# Mutating an antibody Fv against the anti-sigma F factor antagonist

The target was the anti-sigma F factor antagonist from Bacillota.

Target sequence: MNITTSLKRGVLLVRVEGELDMHVAAEFRQKVDNALETSGVQNVLFNLQGVNFIDSSGLGVLLGRYKKISGLGGVMSATQIQPQVSQIFELSGLLKIIKLYHSEKEALECL

Starting Fv, with each chain numbered sequentially: VH: QVQLQQSRAELARPGASVKMSCKASGYTFTDDATQWVKQRPGQALEWIGYILPSKGNTKNNQKFKDKATLTADKSSSTAYMQLSSLTSDDSAVYYCAREEDAIDYWGQGTTLTVSS VL: DIVLTQSPAILSVTPGDSVSLSCRASQSVIPFLHWYQQRSHESPRLLITYAFFLASGIPSRFSGNGSGTDFTLNINSVETEDFGMYFCQQSLPYPLTFGGGTKLEIK

Computed backbone of the complex, before any changes:
Amino acid sequence: MNITTSLKRGVLLVRVEGELDMHVAAEFRQKVDNALETSGVQNVLFNLQGVNFIDSSGLGVLLGRYKKISGLGGVMSATQIQPQVSQIFELSGLLKIIKLYHSEKEALECL
Amino acid sequence: QVQLQQSRAELARPGASVKMSCKASGYTFTDDATQWVKQRPGQALEWIGYILPSKGNTKNNQKFKDKATLTADKSSSTAYMQLSSLTSDDSAVYYCAREEDAIDYWGQGTTLTVSS
Amino acid sequence: DIVLTQSPAILSVTPGDSVSLSCRASQSVIPFLHWYQQRSHESPRLLITYAFFLASGIPSRFSGNGSGTDFTLNINSVETEDFGMYFCQQSLPYPLTFGGGTKLEIK
């Protein structure tokens, strides 16, 4: 799994490639939490174009980050979710609580 | 092994204050919220509040706003809860718990008995 | 504040039975609903997180689901170590709240 973080227009942009599962959940959590702490921003955009699989551990980490970001007064959003991952997000209820955008550009214009 | 070791049982008089401790080990104390929960027999558990030790941010249930004060000592990895103006209604078991993605590890509880 | 109503209050079963425990929220909290087991004189133990997901180290006979305001903990083929209290807990919005519990006891 490859995770990159960057700041764009006051938003923490997190790009993820590979499988988001129990094997990498701890690394993902730490990179996102560290980037939030060091940057001081509250809004996060996940680009999940490169994510081809997610399990319950990965979903739990995302939902935990949603609660954390919401507690800070921020917004958690996502873009470019593959169809099979979107199905899993729908079943878990994640689609009901996060805003989805078609692209990073669209998301950054709205955030 | 994640562990939360809570201070021993307390016996207090009405009107007094007590301060309980919760020592964390097996994880990075400053990364996760420490939650506090009250349990009285025959009643649902009640959320008191949490502290984020890295910056000392707290959030309290409004019900406990003037009752409970949450602090933390990063150097000793210890969270504290002070209960003030004690009454018999404060007699309960008090838990601290870690929240990483969810509240997953709980201390053993500290029993407080308030009697005259 | 979100009210979580658990039913039944007491559920008497024989080992090997399959059971469902109900938790109803006063408004939708999906997926921020968690299930805990508490045996006599013990701390709560996390069973199900975010309505659906089995916590680490929990046997697969436990499962959870939820829709709208209605959440269910299922125990498939109850074992003797499963008897005790079960609580639901919602984790967003604040304040966090807990259900009153269901006591699972041997028939």

Every structure and every effect on binding described here was computed rather than measured.

## Step 1: VH E99D and VL F53L

With VH E99D and VL F53L present, the binder's predicted hold on the target loosened. VH D99 kept the salt bridge to target K67, and VL L53 still lay against target S56 and L59. Nearby, however, VL S91 lost its contacts with K67, and VL P31 came off target L63. Neither mutation could be blamed individually, and both were dropped.

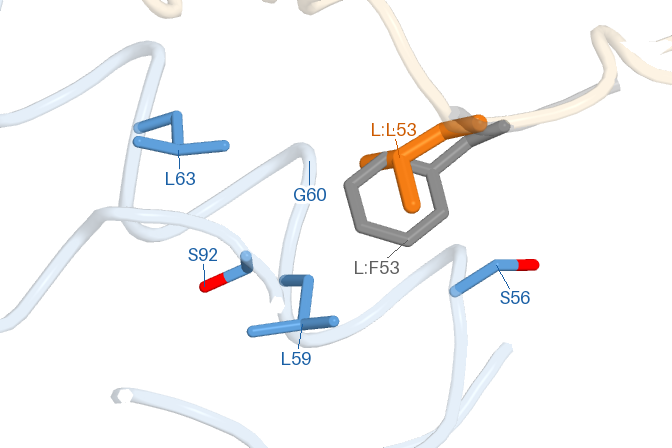
VL F53L beside target S56, L59 and L63, with the old side chain gray, the new one orange and target residues blue. Only one of the repeated predictions is pictured each time, with dashes for its possible hydrogen bonds; the text follows the consensus of the predictions, so the two can differ.

## Step 2: VH E100N and VL Y94W

According to the structural model, VH E100N with VL Y94W increased binding. VH N100 gave up a salt bridge to target R29 but still rested against it and kept a backbone hydrogen bond to target R65. VL Y94 had only grazed target K67, whereas the larger tryptophan covered both K67 and G71.

Elsewhere, VH S54 and K55 gained hydrogen bonds to target E37, while VL S91 lost its bond to K67. The extra buried surface may have helped, though the credit belonged to the pair. Both mutations entered the working design.

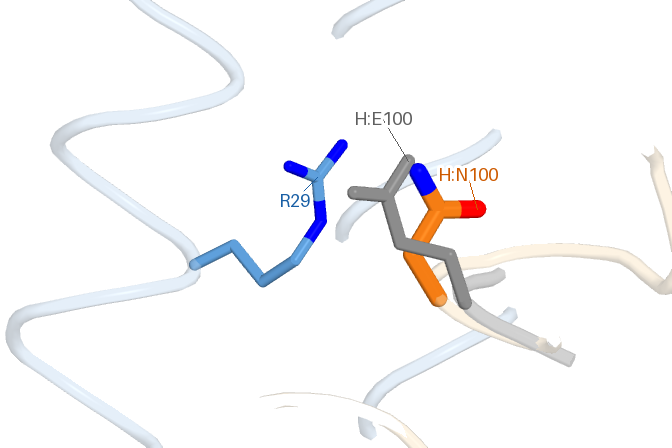
VH E100N beside target R29.

## Step 3: VH Y50N

Predicted affinity following VH Y50N turned out far lower, with no reliable placement of the binder. The tyrosine had merely brushed target G71, so its contacts did not explain the loss. It may have supported the surrounding loops, and it was retained.

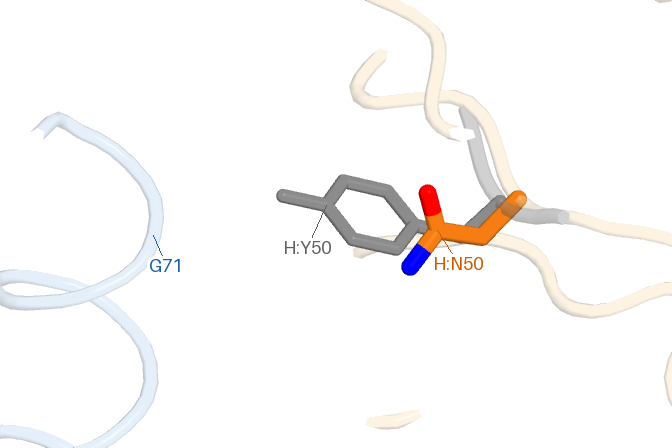
VH Y50N near target G71.

## Step 4: VL Y50V

The VL Y50V form was predicted to grip the target much less tightly. Tyrosine had lain across target G60 and L63 and hydrogen-bonded to the backbone of G64. Valine, short and without a hydroxyl, met target S56 instead as the binder shifted, and the VH contacts with target E37 disappeared. The working design kept its tyrosine.

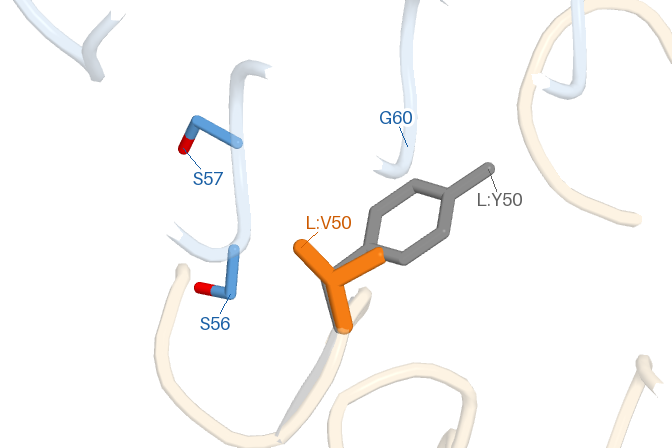
VL Y50V near target S56, S57 and G60, with the old binder superimposed on the new pose.

## Step 5: VH D101S

The VH D101S variant's predicted engagement faded sharply, leaving no trustworthy pose. Aspartate had formed salt bridges with target R29 and R65 while nestling against G60 and V61. A neutral serine could not balance those two arginines, which probably accounted for the loss. The mutation was discarded.

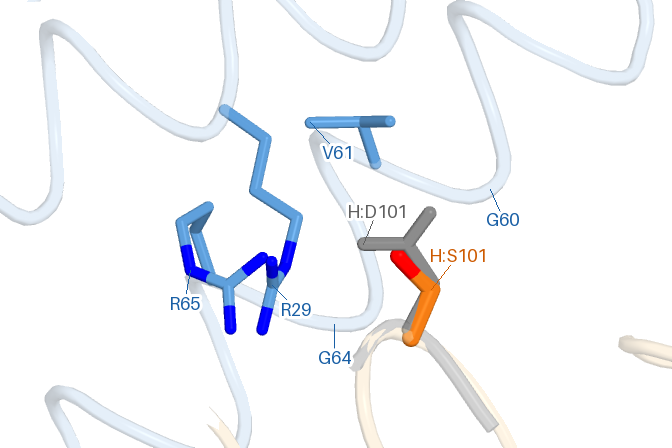
VH D101S among target R29, G60, V61 and R65.

## Step 6: VH K55D and VL P31V

Here VH K55D and VL P31V greatly lowered predicted binding, and the pose became uncertain. VH K55 had touched target E37 and bonded to its backbone, while VL P31 had rested on target L63. Aspartate could have repelled E37, or losing proline could have loosened CDR-L1. The step did not separate these possibilities, and neither mutation was kept.

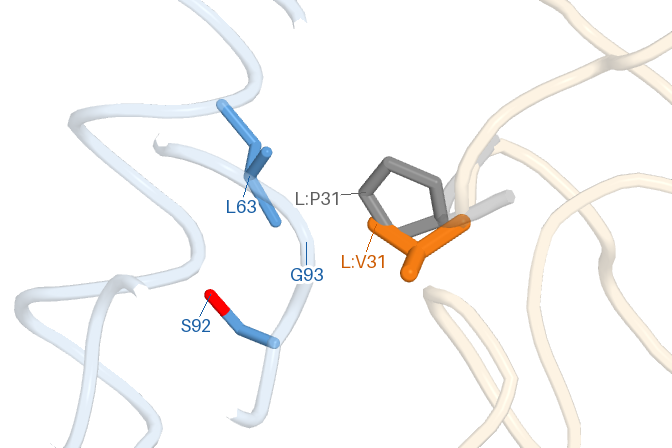
VL P31V near target L63, S92 and G93.

## Step 7: VH D101E

With VH D101E in place, the modelled hold loosened drastically and no dependable pose emerged. Glutamate preserved the charge that had paired with target R29 and R65, but added a methylene group. Alongside the serine result, this suggested that the site needed both a negative charge and a short reach. Aspartate stayed.

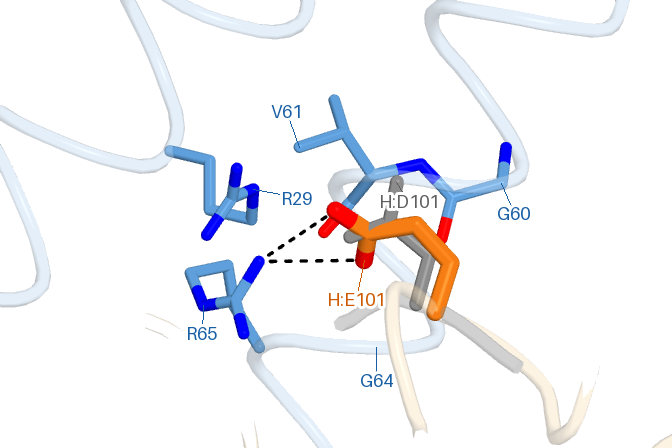
VH D101E among target R29, G60, V61 and R65.

## Step 8: VL F52Y

According to the model, VL F52Y left binding essentially unaffected. Phenylalanine had skimmed target L91, and tyrosine skimmed target S92. At this edge of the interface the added hydroxyl apparently had little to do, and it was not adopted.

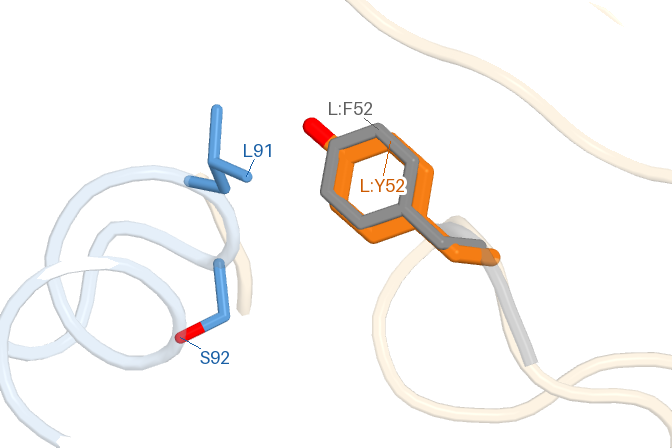
VL F52Y near target L91 and S92.

## Step 9: VH E99G

Computed affinity following VH E99G was far lower, without a convincing pose. Glutamate had both lain against target K67 and formed a salt bridge with it. Glycine could do neither, and may also have made CDR-H3 floppier. The mutation was dropped.

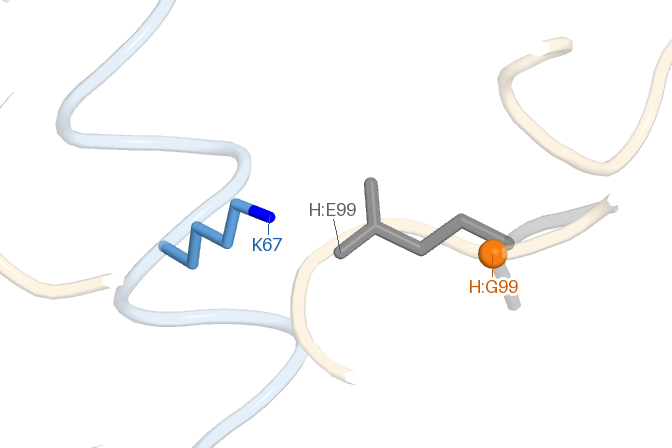
VH E99G beside target K67, with the variant superimposed on the earlier pose.

## Step 10: VH D101E and VL W94T

The form carrying VH D101E and VL W94T was predicted to grip far less tightly and could not be placed reliably. Threonine removed the broad ring that had covered target K67 and G71. But VH D101E alone had already caused a similar loss, so little could be learned about VL position 94. Both were set aside.

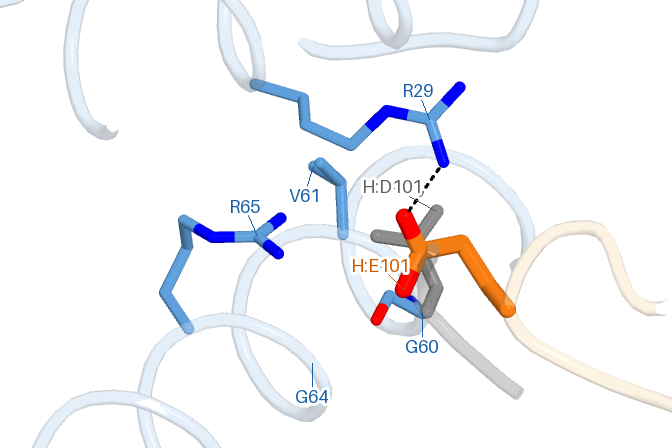
VH D101E beside target R29, V61 and R65.

## Step 11: VL Y50L

The VL Y50L variant's modelled engagement fell steeply, and its pose was unresolved. Leucine was larger than the valine tried earlier, yet it too lacked a flat ring to lay over target G60 and a hydroxyl for the G64 backbone. Hydrophobicity alone seemed insufficient, and tyrosine remained.

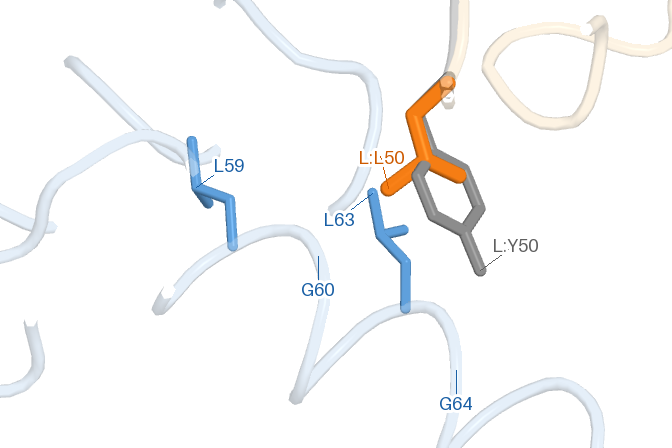
VL Y50L near target G60, L63 and G64, with the variant superimposed on the earlier pose.

## Step 12: VL F53M

Here VL F53M raised predicted binding. Methionine kept phenylalanine's contacts with target S56 and L59 and also reached G60. Its flexible, unbranched chain probably followed the helix surface better than a rigid ring, or than the leucine of step 1, which had not reached G60. It joined the working design.

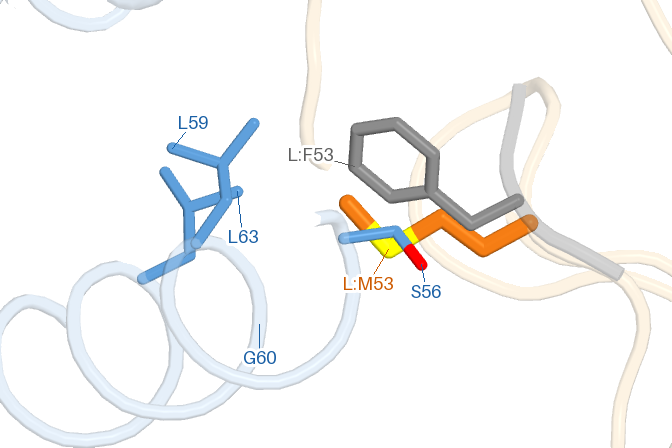
VL F53M against target S56, L59 and G60.

## Step 13: VL F32H and VL L92W

Once VL F32H and VL L92W were present, the predicted hold weakened severely and no credible pose remained. VL F32 had sat against target L63, Y66 and I97, with VL L92 also touching Y66. Histidine may have been too polar for this patch, or tryptophan too bulky. Neither was carried forward.

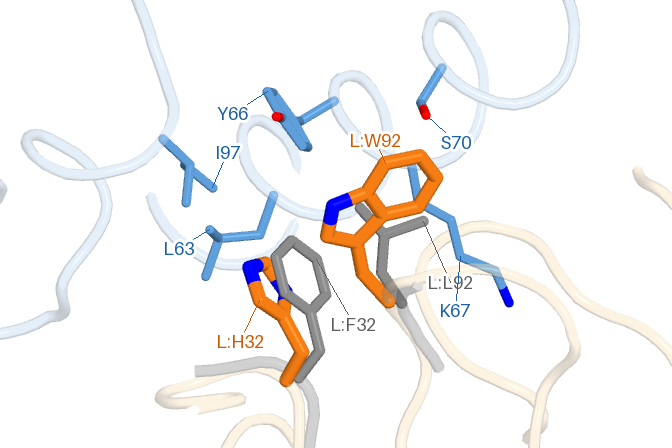
VL F32H and L92W near target L63, Y66 and I97, with the variant superimposed on the earlier pose.

## Step 14: VH E99D

According to the model, VH E99D on its own greatly decreased binding, leaving the pose in doubt. Aspartate had managed a salt bridge to target K67 in step 1, but in a different background, and that variant had also lost ground. Glutamate's extra length probably let it pair with the lysine more comfortably, and it was retained.

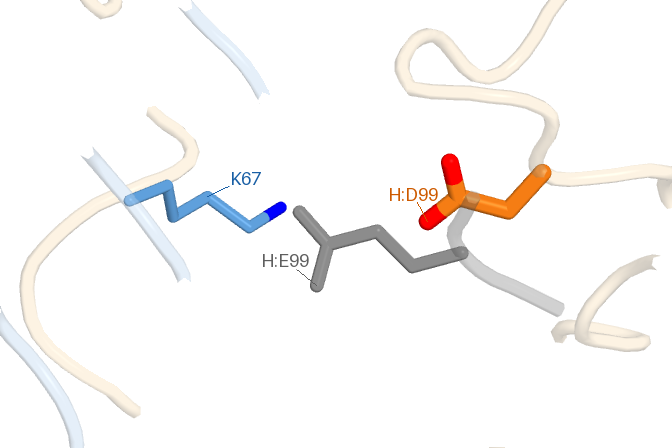
VH E99D beside target K67.

## Step 15: VH D31K

Predicted affinity following VH D31K turned out higher. Aspartate had made only glancing contact with target Q30, D33 and K68. Lysine formed a salt bridge with target E37, a hydrogen bond with N34 and a backbone hydrogen bond with K68.

A long, positive side chain seemed to suit this acidic stretch of helix, even though VH D32 now sat close to the like-charged target D33. The mutation entered the working design.

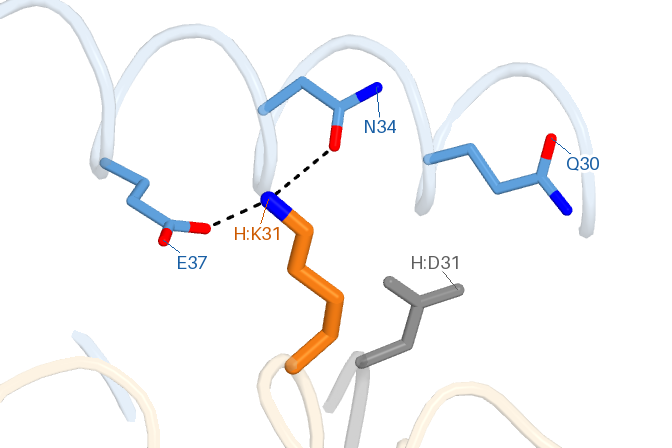
VH D31K beside target Q30, N34 and E37.

## Step 16: VL F32W

The VL F32W form was predicted to grip about as tightly as the working design. Tryptophan kept the contacts with target Y66 and I97 and added L63 and K67, while VL L92 also reached K67. The broader contact brought no clear gain, for reasons the structure did not reveal, so phenylalanine stayed.

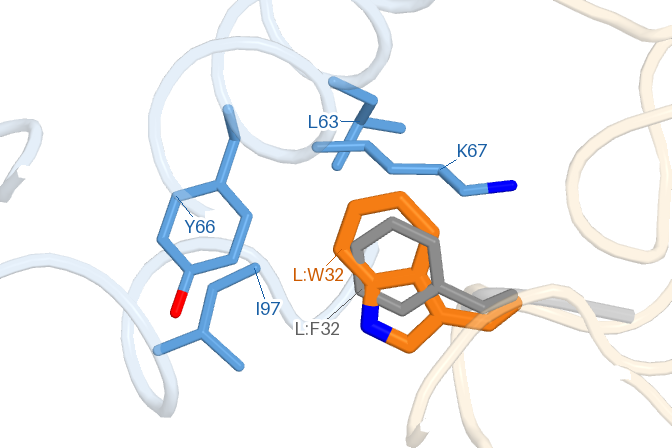
VL F32W among target L63, Y66, K67 and I97.

## Step 17: VH E99W

The VH E99W variant's computed engagement dropped sharply, with no secure pose. Tryptophan offered plenty of surface but no charge to pair with target K67. After glycine and aspartate, this suggested that both glutamate's charge and its length mattered. The mutation was discarded.

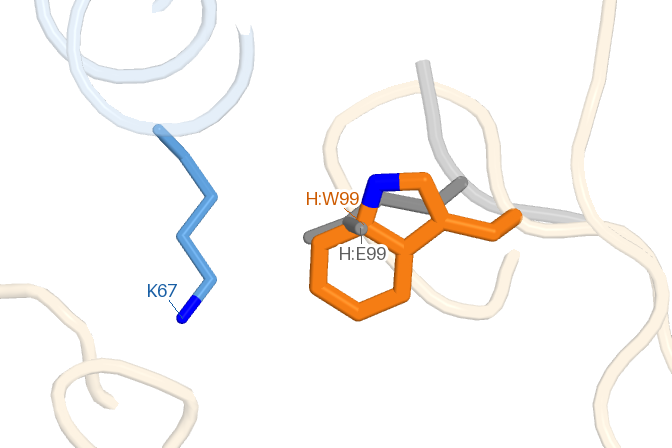
VH E99W beside target K67.

## Step 18: VL S91D

Here VL S91D lowered predicted binding heavily, and the binder could not be positioned with confidence. Serine had sat against target K67, so an acid might have seemed a natural partner. However, VH E99 already paired with that lysine, and a second carboxylate may have been crowded or repelled. Serine was kept.

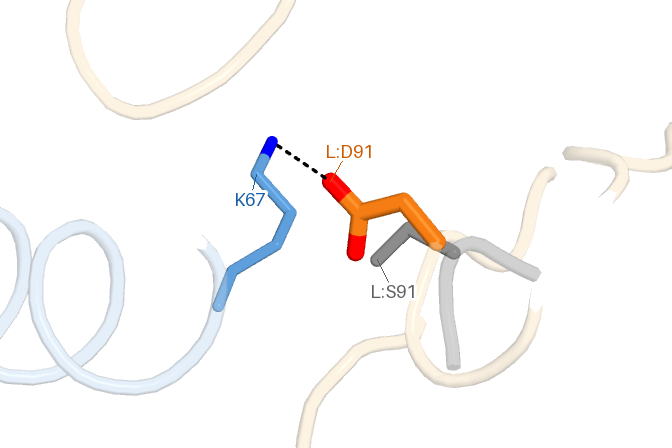
VL S91D beside target K67.

## The resulting design

The best design was the one from step 15, carrying VH D31K, VH E100N, VL F53M and VL Y94W. Its predicted binding was far better than the starting Fv's, and its interface was modelled with confidence.

Final sequence: VH: QVQLQQSRAELARPGASVKMSCKASGYTFTKDATQWVKQRPGQALEWIGYILPSKGNTKNNQKFKDKATLTADKSSSTAYMQLSSLTSDDSAVYYCARENDAIDYWGQGTTLTVSS VL: DIVLTQSPAILSVTPGDSVSLSCRASQSVIPFLHWYQQRSHESPRLLITYAFMLASGIPSRFSGNGSGTDFTLNINSVETEDFGMYFCQQSLPWPLTFGGGTKLEIK

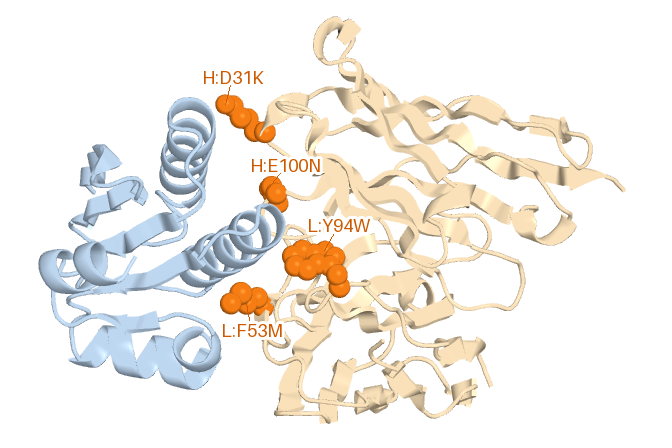
The final complex, with the target pale blue, the binder pale orange and side chains that differ from the start as orange spheres.

## What this target wants from a binder

The predictions favored precisely sized charges: aspartate at VH 101 for target R29 and R65, glutamate at VH 99 for target K67, and lysine at VH 31 for target N34 and E37.

Along the target helix from S56 to G71, they favored tyrosine at VL 50, flexible methionine at VL 53, and phenylalanine or tryptophan at VL 32. Tryptophan at VL 94 and asparagine at VH 100 were supported only as a pair.

They argued against resizing or neutralizing the acids at VH 99 and 101, putting an aliphatic residue at VL 50, or adding an acid at VL 91. Light contact was no guarantee that a position was free to change: VL F52 tolerated tyrosine, but replacing VH Y50 with asparagine was predicted to be very costly.